Student: How does the starting design sit? It is a nanobody against a gamma-carboxymuconolactone decarboxylase-like protein from unclassified Nocardioides.

Target: MEYLSERFPEVADAYRDQFRRTVELDGPLSPRIRELVLLGAYAATRQPRAFALHCERALRSGCDVDEVRQAVLLTLGASATLEWVVDALRSVDEIHQRVTDGEAVVPE

Starting binder: EVQLQASGGGLVQAGGSLRLSCAASRSNVKIYLMGWYRQAPGKQRELVASISDDGGTFYPDSVKGRFAISRDNAENTVYLQMNSLKPEDTAVYYCNTESYSPEQFWGQGTQVTVSS

A model of the two together, with the target as the first chain:
């Protein structure tokens, strides 16, 4: 995002605005459920930075760590390989430990 | 833009209690998470407690069972009840809000000092 914001600021602004409108849209899914859906999507598409950001955010919003693990596991056999699911689960364990220790994870 | 005003810090004896509060300014920014962080001299900032707009909470192990976070959505205000305070809880405490998008907003800190 920093590259895009520096070189193509109108594109960066439009992208942020699109995402903001999507996540603020009223609908039947609670914010907690929306985070779990995004976690599955980021795990399945191998987006580790987005996954880490949303994993921490889900935990800070009161999601049980087993809900996060289940969201990752559900991608197995849909679009994610066993190796990628295992890697994401290990990342959940690491992020959970850091948050439980009070460490603030700020992605950049 | 969200502006945050925190209060309630001070000096307290070990074993005592304090209650922090932090009011967020009215804005068109939709706030998802509110929370408290702390930073002692020479240490990194650490999470103390967070609460979502539907009441989900999180506490790291260092404060679990001793601190309680609560939130008044109508007043855009977050509270931290700190019980059984220890000298190691001494720090500057910062309130924080996070929008859905996300975008983070930070208050100015309030000093909490716990004497033995």
């Amino acid at each position: 995002m920093e590259y895009l914001s520096e070189r193509f600021p109108e594109v960066a602004d439009a992208y942020r605005d699109q995402f903001r409108r999507t996540v603020e849209l009223d609908g039947p899914l609670s914010p907690r459920i929306r985070e779990l859906v995004l976690l599955g999507a980021y795990a399945a598409t191998r987006q580790p930075r987005a996954f880490a950001l949303h994993c921490e955010r889900a935990l800070r919003s009161g999601c049980d760590v087993d809900e996060v693990r289940q969201a990752v596991l559900l991608t197995l056999g849909a679009s994610a390989t066993l190796e990628w699911v295992v890697d994401a689960l290990r990342s959940v364990d690491e992020i959970h430990q850091r948050v439980t220790d009070g460490e603030a994870v700020v992605p950049e | 833009e969200v502006q945050l005003q925190a209060s309630g810090g001070g000096l307290v004896q070990a074993g005592g209690s304090l209650r922090l509060s932090c009011a967020a300014s009215r804005s068109n920014v939709k706030i998802y998470l509110m929370g408290w962080y702390r930073q002692a001299p020479g240490k990194q900032r650490e999470l103390v407690a967070s609460i979502s707009d539907d009441g989900g909470t999180f506490y790291p192990d260092s404060v679990k069972g001793r601190f309680a976070i609560s939130r008044d959505n109508a007043e855009n205000t977050v509270y931290l009840q700190m019980n059984s305070l220890k000298p190691e809880d001494t720090a500057v405490y910062y309130c924080n809000t996070e929008s859905y998008s996300p975008e983070q907003f930070w208050g100015q800190g309030t000093q909490v000092t716990v004497s033995s």

Tutor: All structures and binding outcomes here are computed, not measured. Numbering runs sequentially along each chain, without an antibody scheme.

The binder gathers around a target helix carrying R57, R60 and S61. Binder E98, in CDR3, forms salt bridges with both arginines, while Y32 and L33, in CDR1, rest against target S61. In CDR2, F58 lies against target L59, R60, V99 and T100. Framework residues L47 and D61 make backbone hydrogen bonds with target G102 and T100, respectively.

Student: If we swap the binder's L to E at position 33, G to E at 56, E to D at 98 and S to A at 101, should we expect improvement?

Tutor: No, expect a steep decline, with no reliable pose. Shortening binder E98 may strain its salt bridges, and position 33 trades a hydrophobic contact for a charge, but the four effects cannot be separated.

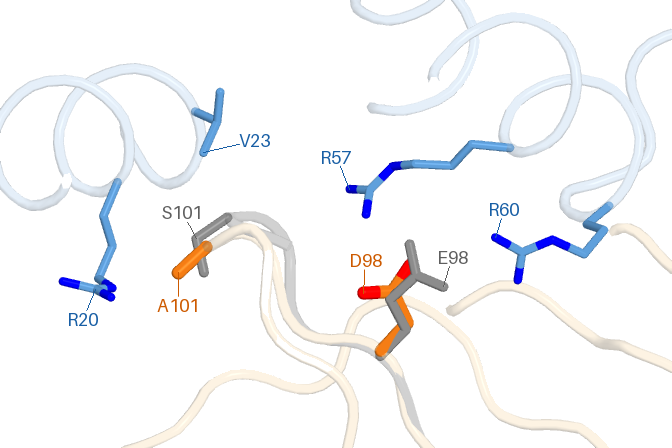
S to A at 101 and E to D at 98, overlaid on the earlier pose near target R20, R57 and R60, with old side chains gray, new ones orange and target residues blue. Throughout, dashed lines are the polar contacts of just the one model drawn; the text follows the consensus of the predictions, so the two can differ.

Student: Where does a variant with I to L at 51, F to H at 58, S to D at 99 and S to N at 101 land?

Tutor: Far below the starting design, with no dependable predicted placement. Polar histidine may suit the binder F58 site poorly, though any of these swaps could contribute.

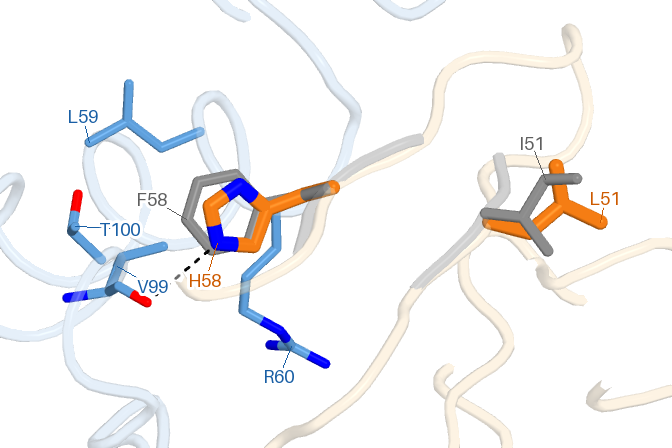
F to H at 58 and I to L at 51, with target L59, R60, V99 and T100.

Student: Assume G to W at 56, in CDR2. Is binding predicted to drop?

Tutor: Yes. Glycine only grazes target S61 and G62, whereas tryptophan lies against both. Hydrogen bonds to target R60 rearrange, however, and binder L33 loses target S61. The added bulk seems to unsettle its neighbours.

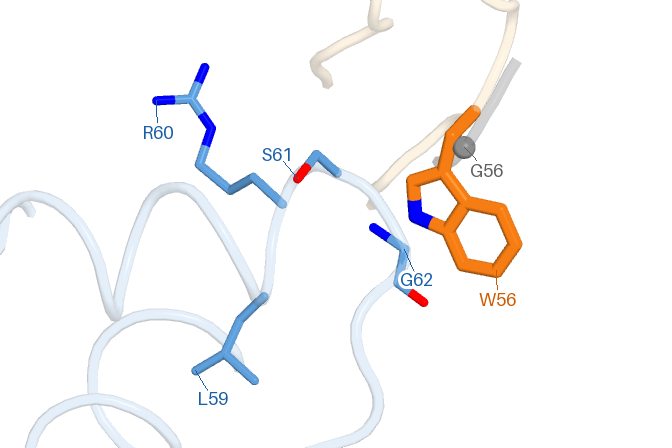
G to W at 56, with target R60, S61 and G62.

Student: Does S to Y at 99 push predicted affinity up or down?

Tutor: Neither, it seems. This CDR3 residue bonds to target R57 through its backbone before and after, which probably explains why the ring matters little.

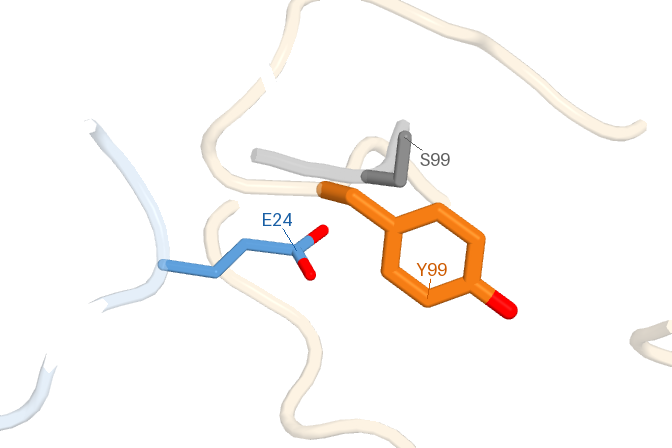
S to Y at 99, with target E24.

Student: Quick check on K to H at 30, S to T at 50, I to L at 51 and G to N at 56: gain, loss or wash?

Tutor: A predicted loss, and the pose is uncertain. Histidine would probably give up binder K30's salt bridge with target D26, but that swap isn't isolated.

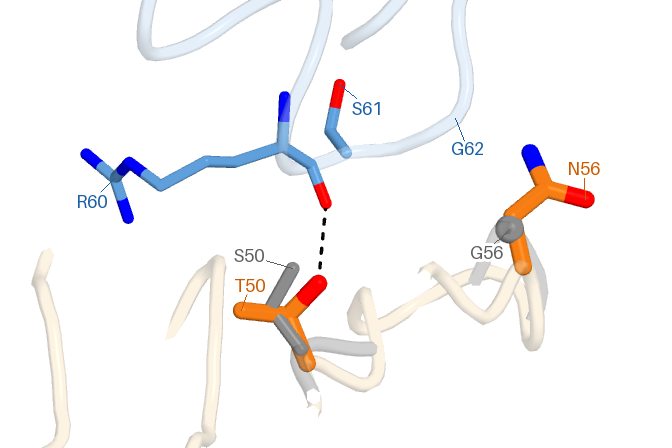
S to T at 50 and G to N at 56, with target R60, S61 and G62.

Student: Should we expect S to T at 101 to improve the binder?

Tutor: No, expect no meaningful change. Both small hydroxyl side chains rest on target R20, so the extra methyl apparently adds little.

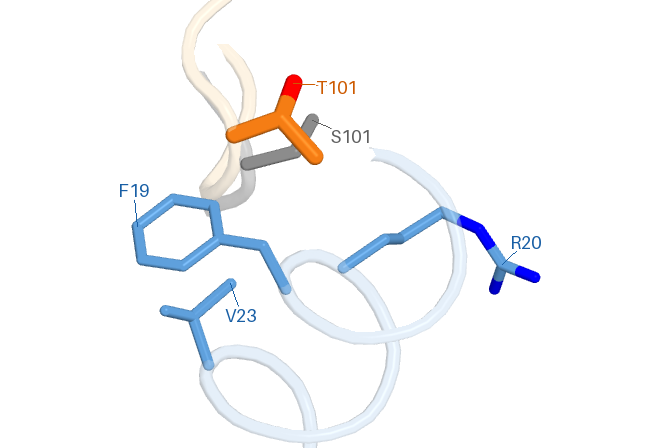
S to T at 101, with target F19, R20 and V23.

Student: Where do Y to F at 32, I to V at 51, S to A at 52 and E to R at 98 land together?

Tutor: Far below the start in the prediction, without a trustworthy pose. Binder position 32 loses the hydroxyl that could bond to target S61, and position 98 turns positive beside two target arginines. Either might hurt.

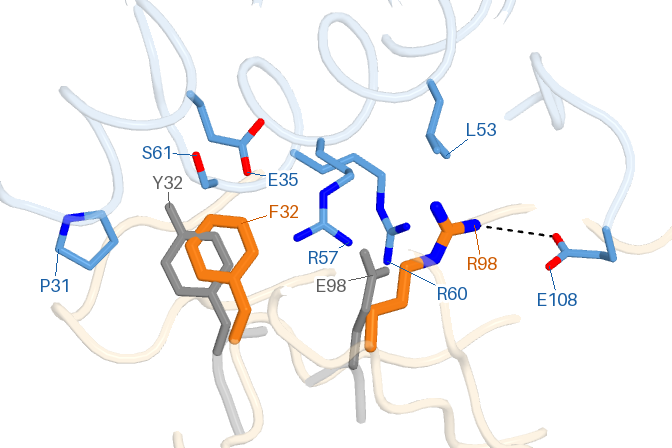
Y to F at 32 and E to R at 98, with target P31, R57, R60 and S61.

Student: Assume only L to Y at 33. Is binding predicted to drop?

Tutor: Yes, sharply, and no convincing pose emerges. Leucine fits against target R60 and S61, where a longer, rigid ring may not have room.

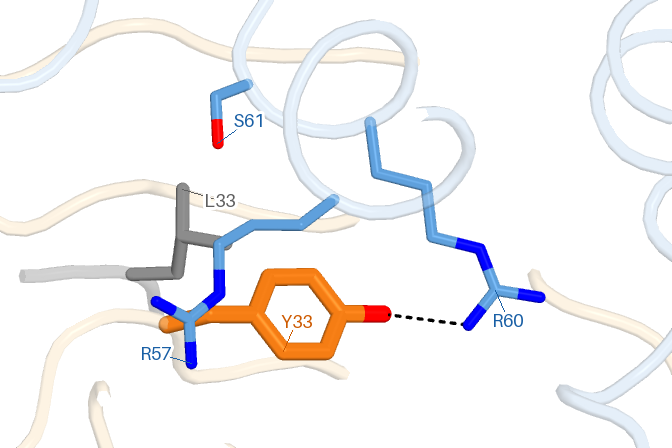
L to Y at 33, with target R57, R60 and S61.

Student: Up or down for Y to F at 32, L to D at 33, G to N at 56 and T to V at 57?

Tutor: Far down in predicted affinity, with the placement unresolved. Both CDR1 contacts with target S61 change at once. Aspartate might seem suited to target R60, but it lacks leucine's hydrophobic surface, which is one possible cause.

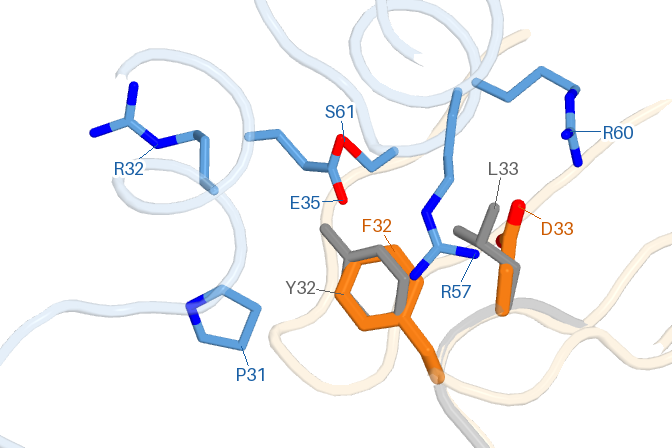
Y to F at 32 and L to D at 33, overlaid on the earlier pose near target P31, R60 and S61.

Student: Gain, loss or wash for S to L at 50, I to L at 51, S to N at 52 and F to W at 58?

Tutor: A large predicted loss, with no credible pose. Leucine cannot replace binder S50's hydrogen bond to the target R60 backbone, and three enlarged side chains may crowd the helix.

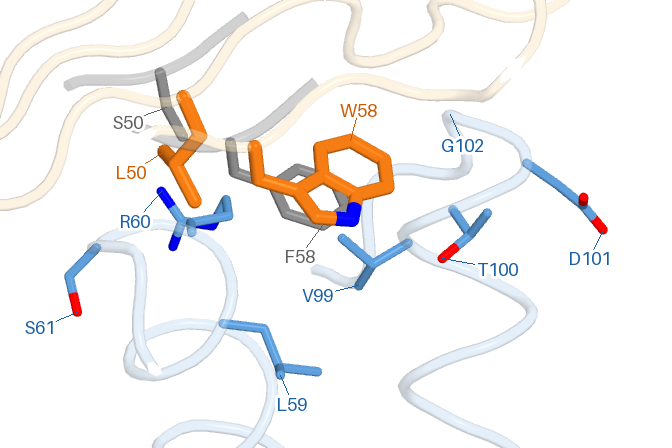
F to W at 58 and S to L at 50, overlaid on the earlier pose near target L59, R60 and V99.

Student: If we introduced E to R at 98 alone, should we expect improvement?

Tutor: No, expect a severe decline and no reliable pose. This swap is damaging by itself, presumably because attraction to target R57 and R60 becomes repulsion.

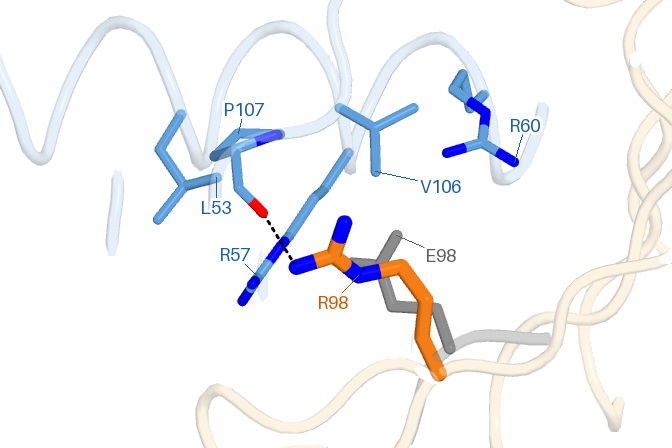
E to R at 98, with target R57 and R60.

Student: Where does the variant with Q to Y at 104 land?

Tutor: Above the start in the prediction, making it the best design so far, which we carry forward. The CDR3 glutamine only brushes target R60, whereas tyrosine lies against V106 and P107 in the target's tail. Binder Y37 and W106 also gain contact with that valine. The ring seems to complete a hydrophobic patch.

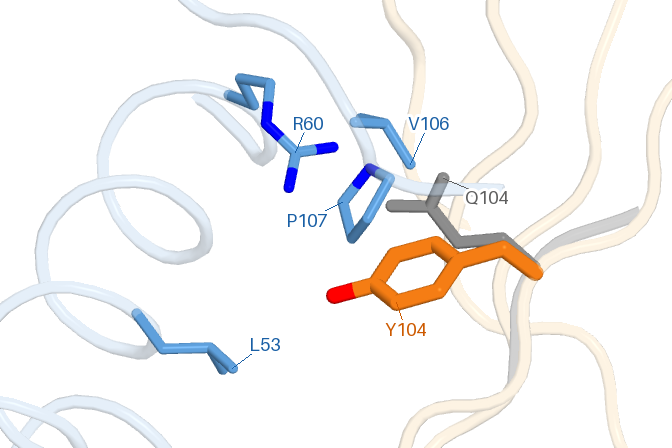
Q to Y at 104, with target R60, V106 and P107.

Student: Assume we add F to I at 58. Is binding predicted to drop?

Tutor: Yes. Phenylalanine spans target L59, R60 and V99, while isoleucine keeps only R60. Being hydrophobic is apparently not enough without the ring's reach.

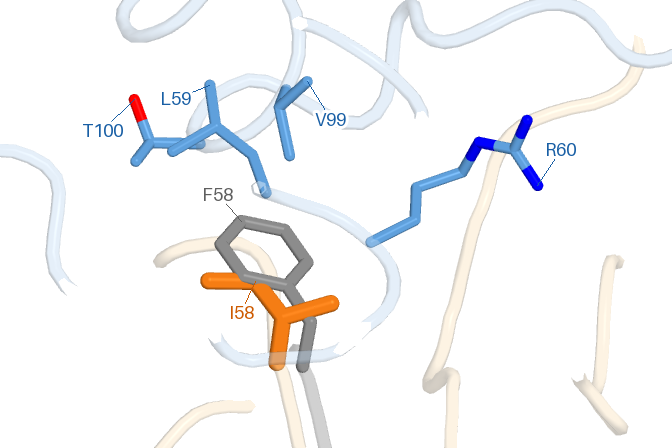
F to I at 58, with target L59, R60 and V99.

Student: Up or down for T to F at 57, F to G at 58, S to G at 99 and Y to H at 100?

Tutor: Predicted far down from the best design so far, with no clear placement. Glycine removes the binder's ring at 58, and another glycine may loosen CDR3, though their shares are unknown.

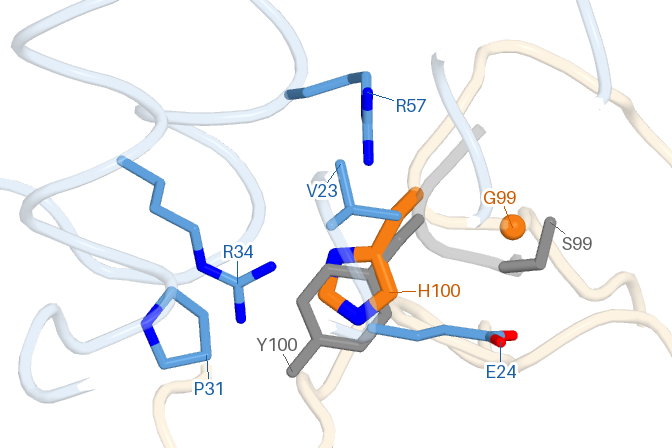
Y to H at 100 and S to G at 99, with target V23, E24, P31 and R57.

Student: Gain, loss or wash for S to T at 50, S to A at 52, Y to Q at 100 and E to R at 103?

Tutor: A predicted gain, so all four join the best design so far. Binder T50 keeps the bond to the target R60 backbone and adds packing, while A52 still touches target S61.

Like the tyrosine, binder Q100 contacts target V23, P31 and R57, but it adds hydrogen bonds to E35, E24 and the P31 backbone. Position 103 had no steady contact, and its arginine now forms a salt bridge with target E24, despite the like charge of target R20 nearby. Binder S99 and S101 also bond to that glutamate. This polar network plausibly helps, but no single swap can take the credit.

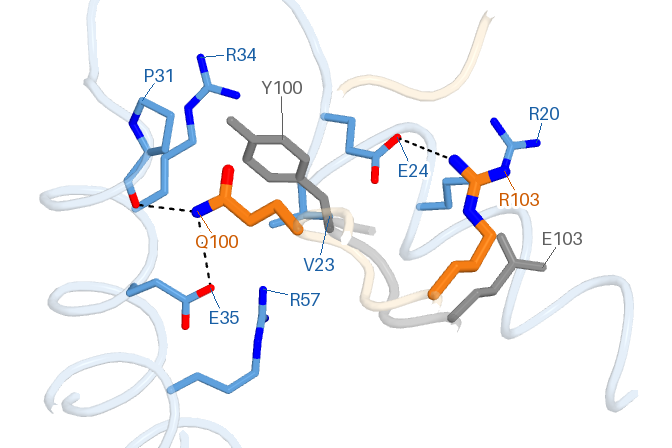
Y to Q at 100 and E to R at 103, with target R20, E24, P31 and E35.

Student: Should we expect improvement from K to Q at 30, Y to K at 32, G to L at 56 and Q to V at 100?

Tutor: No, expect a large decline and an uncertain pose. Valine cannot make binder Q100's side-chain hydrogen bonds, and lysine replaces a well-packed ring. Both are plausible causes.

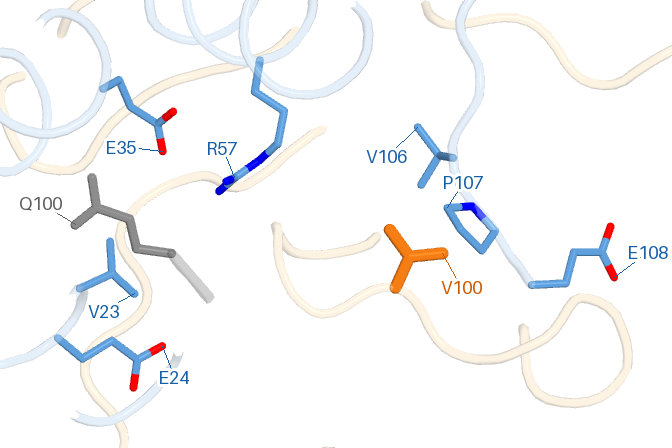
Q to V at 100, overlaid on the earlier pose near target V23, E24 and E35.

Student: Where do T to Y at 50, D to W at 53, T to H at 57 and Q to N at 100 land?

Tutor: Far below the best design so far, with no dependable predicted pose. Three bulkier residues may crowd CDR2, and the shorter asparagine may not reach target E35.

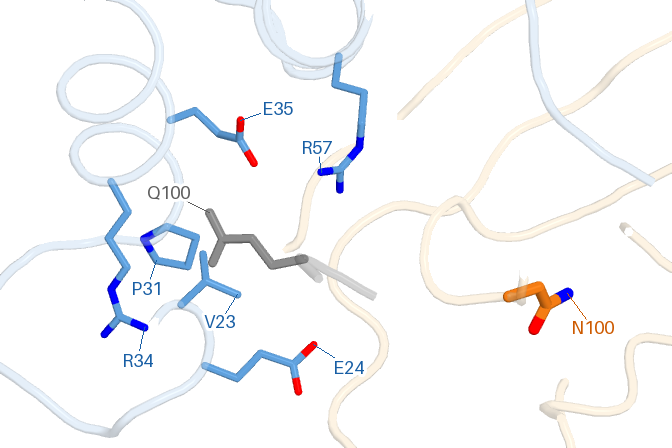
Q to N at 100, with target P31, R34 and E35.

Student: Assume Y to R at 32. Is binding predicted to drop?

Tutor: Yes, steeply. Tyrosine lies against target P31, E35, R57 and S61 and hydrogen-bonds to that serine. Arginine loses all this and sits near target R34, where it is probably repelled. Binder S99 also loses its bonds to target E24 and R57.

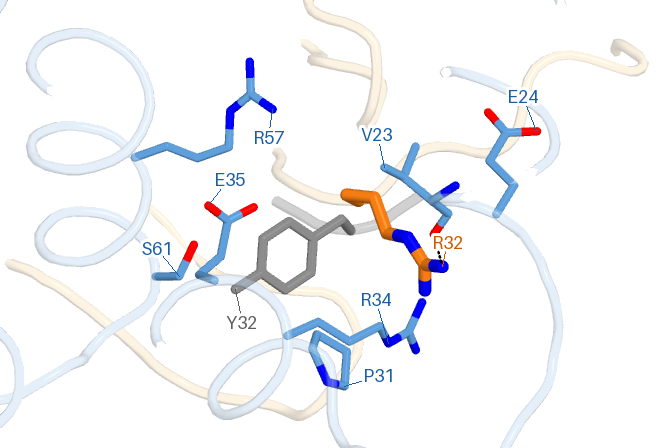
Y to R at 32, with target P31, R34, E35 and S61.

Student: Up or down for G to L at 56, F to L at 58, S to T at 101 and Y to E at 104?

Tutor: Far down in predicted affinity, without a convincing pose. The binder gives up two rings, one against target L59 and V99 and one against V106 and P107. That probably contributes, although four swaps leave the cause open.

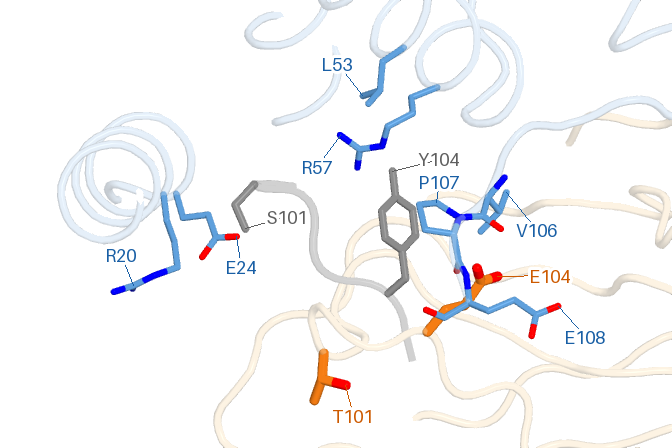
S to T at 101 and Y to E at 104, overlaid on the earlier pose near target E24, V106 and P107.

Student: Which design comes out best overall?

Tutor: The one carrying T50, A52, Q100, R103 and Y104. It is predicted to bind far better than the start, with moderate confidence in its interface.

Final binder: EVQLQASGGGLVQAGGSLRLSCAASRSNVKIYLMGWYRQAPGKQRELVATIADDGGTFYPDSVKGRFAISRDNAENTVYLQMNSLKPEDTAVYYCNTESQSPRYFWGQGTQVTVSS

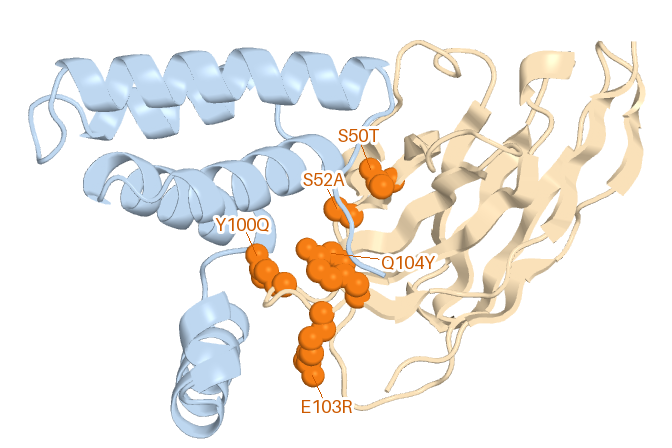
The whole final complex, with the target pale blue, the binder pale orange and side chains that differ from the start as orange spheres.

Student: What does this target want from a binder?

Tutor: The predictions favor an acid at binder position 98, facing target R57 and R60, with Y32 and L33 against the same helix. They favor aromatic rings at binder 58, across target L59 and V99, and at 104, against target V106 and P107.

As a group, they favor small residues at binder 50 and 52, with a hydroxyl at 50, plus Q100 and R103 to engage target E35 and E24. Binder positions 99 and 101 tolerated the single swaps tried, though only before that network formed.

They disfavor arginine at binder 32 or 98, bulky rings at 33 or 56, and trading the ring at 58 for a smaller side chain.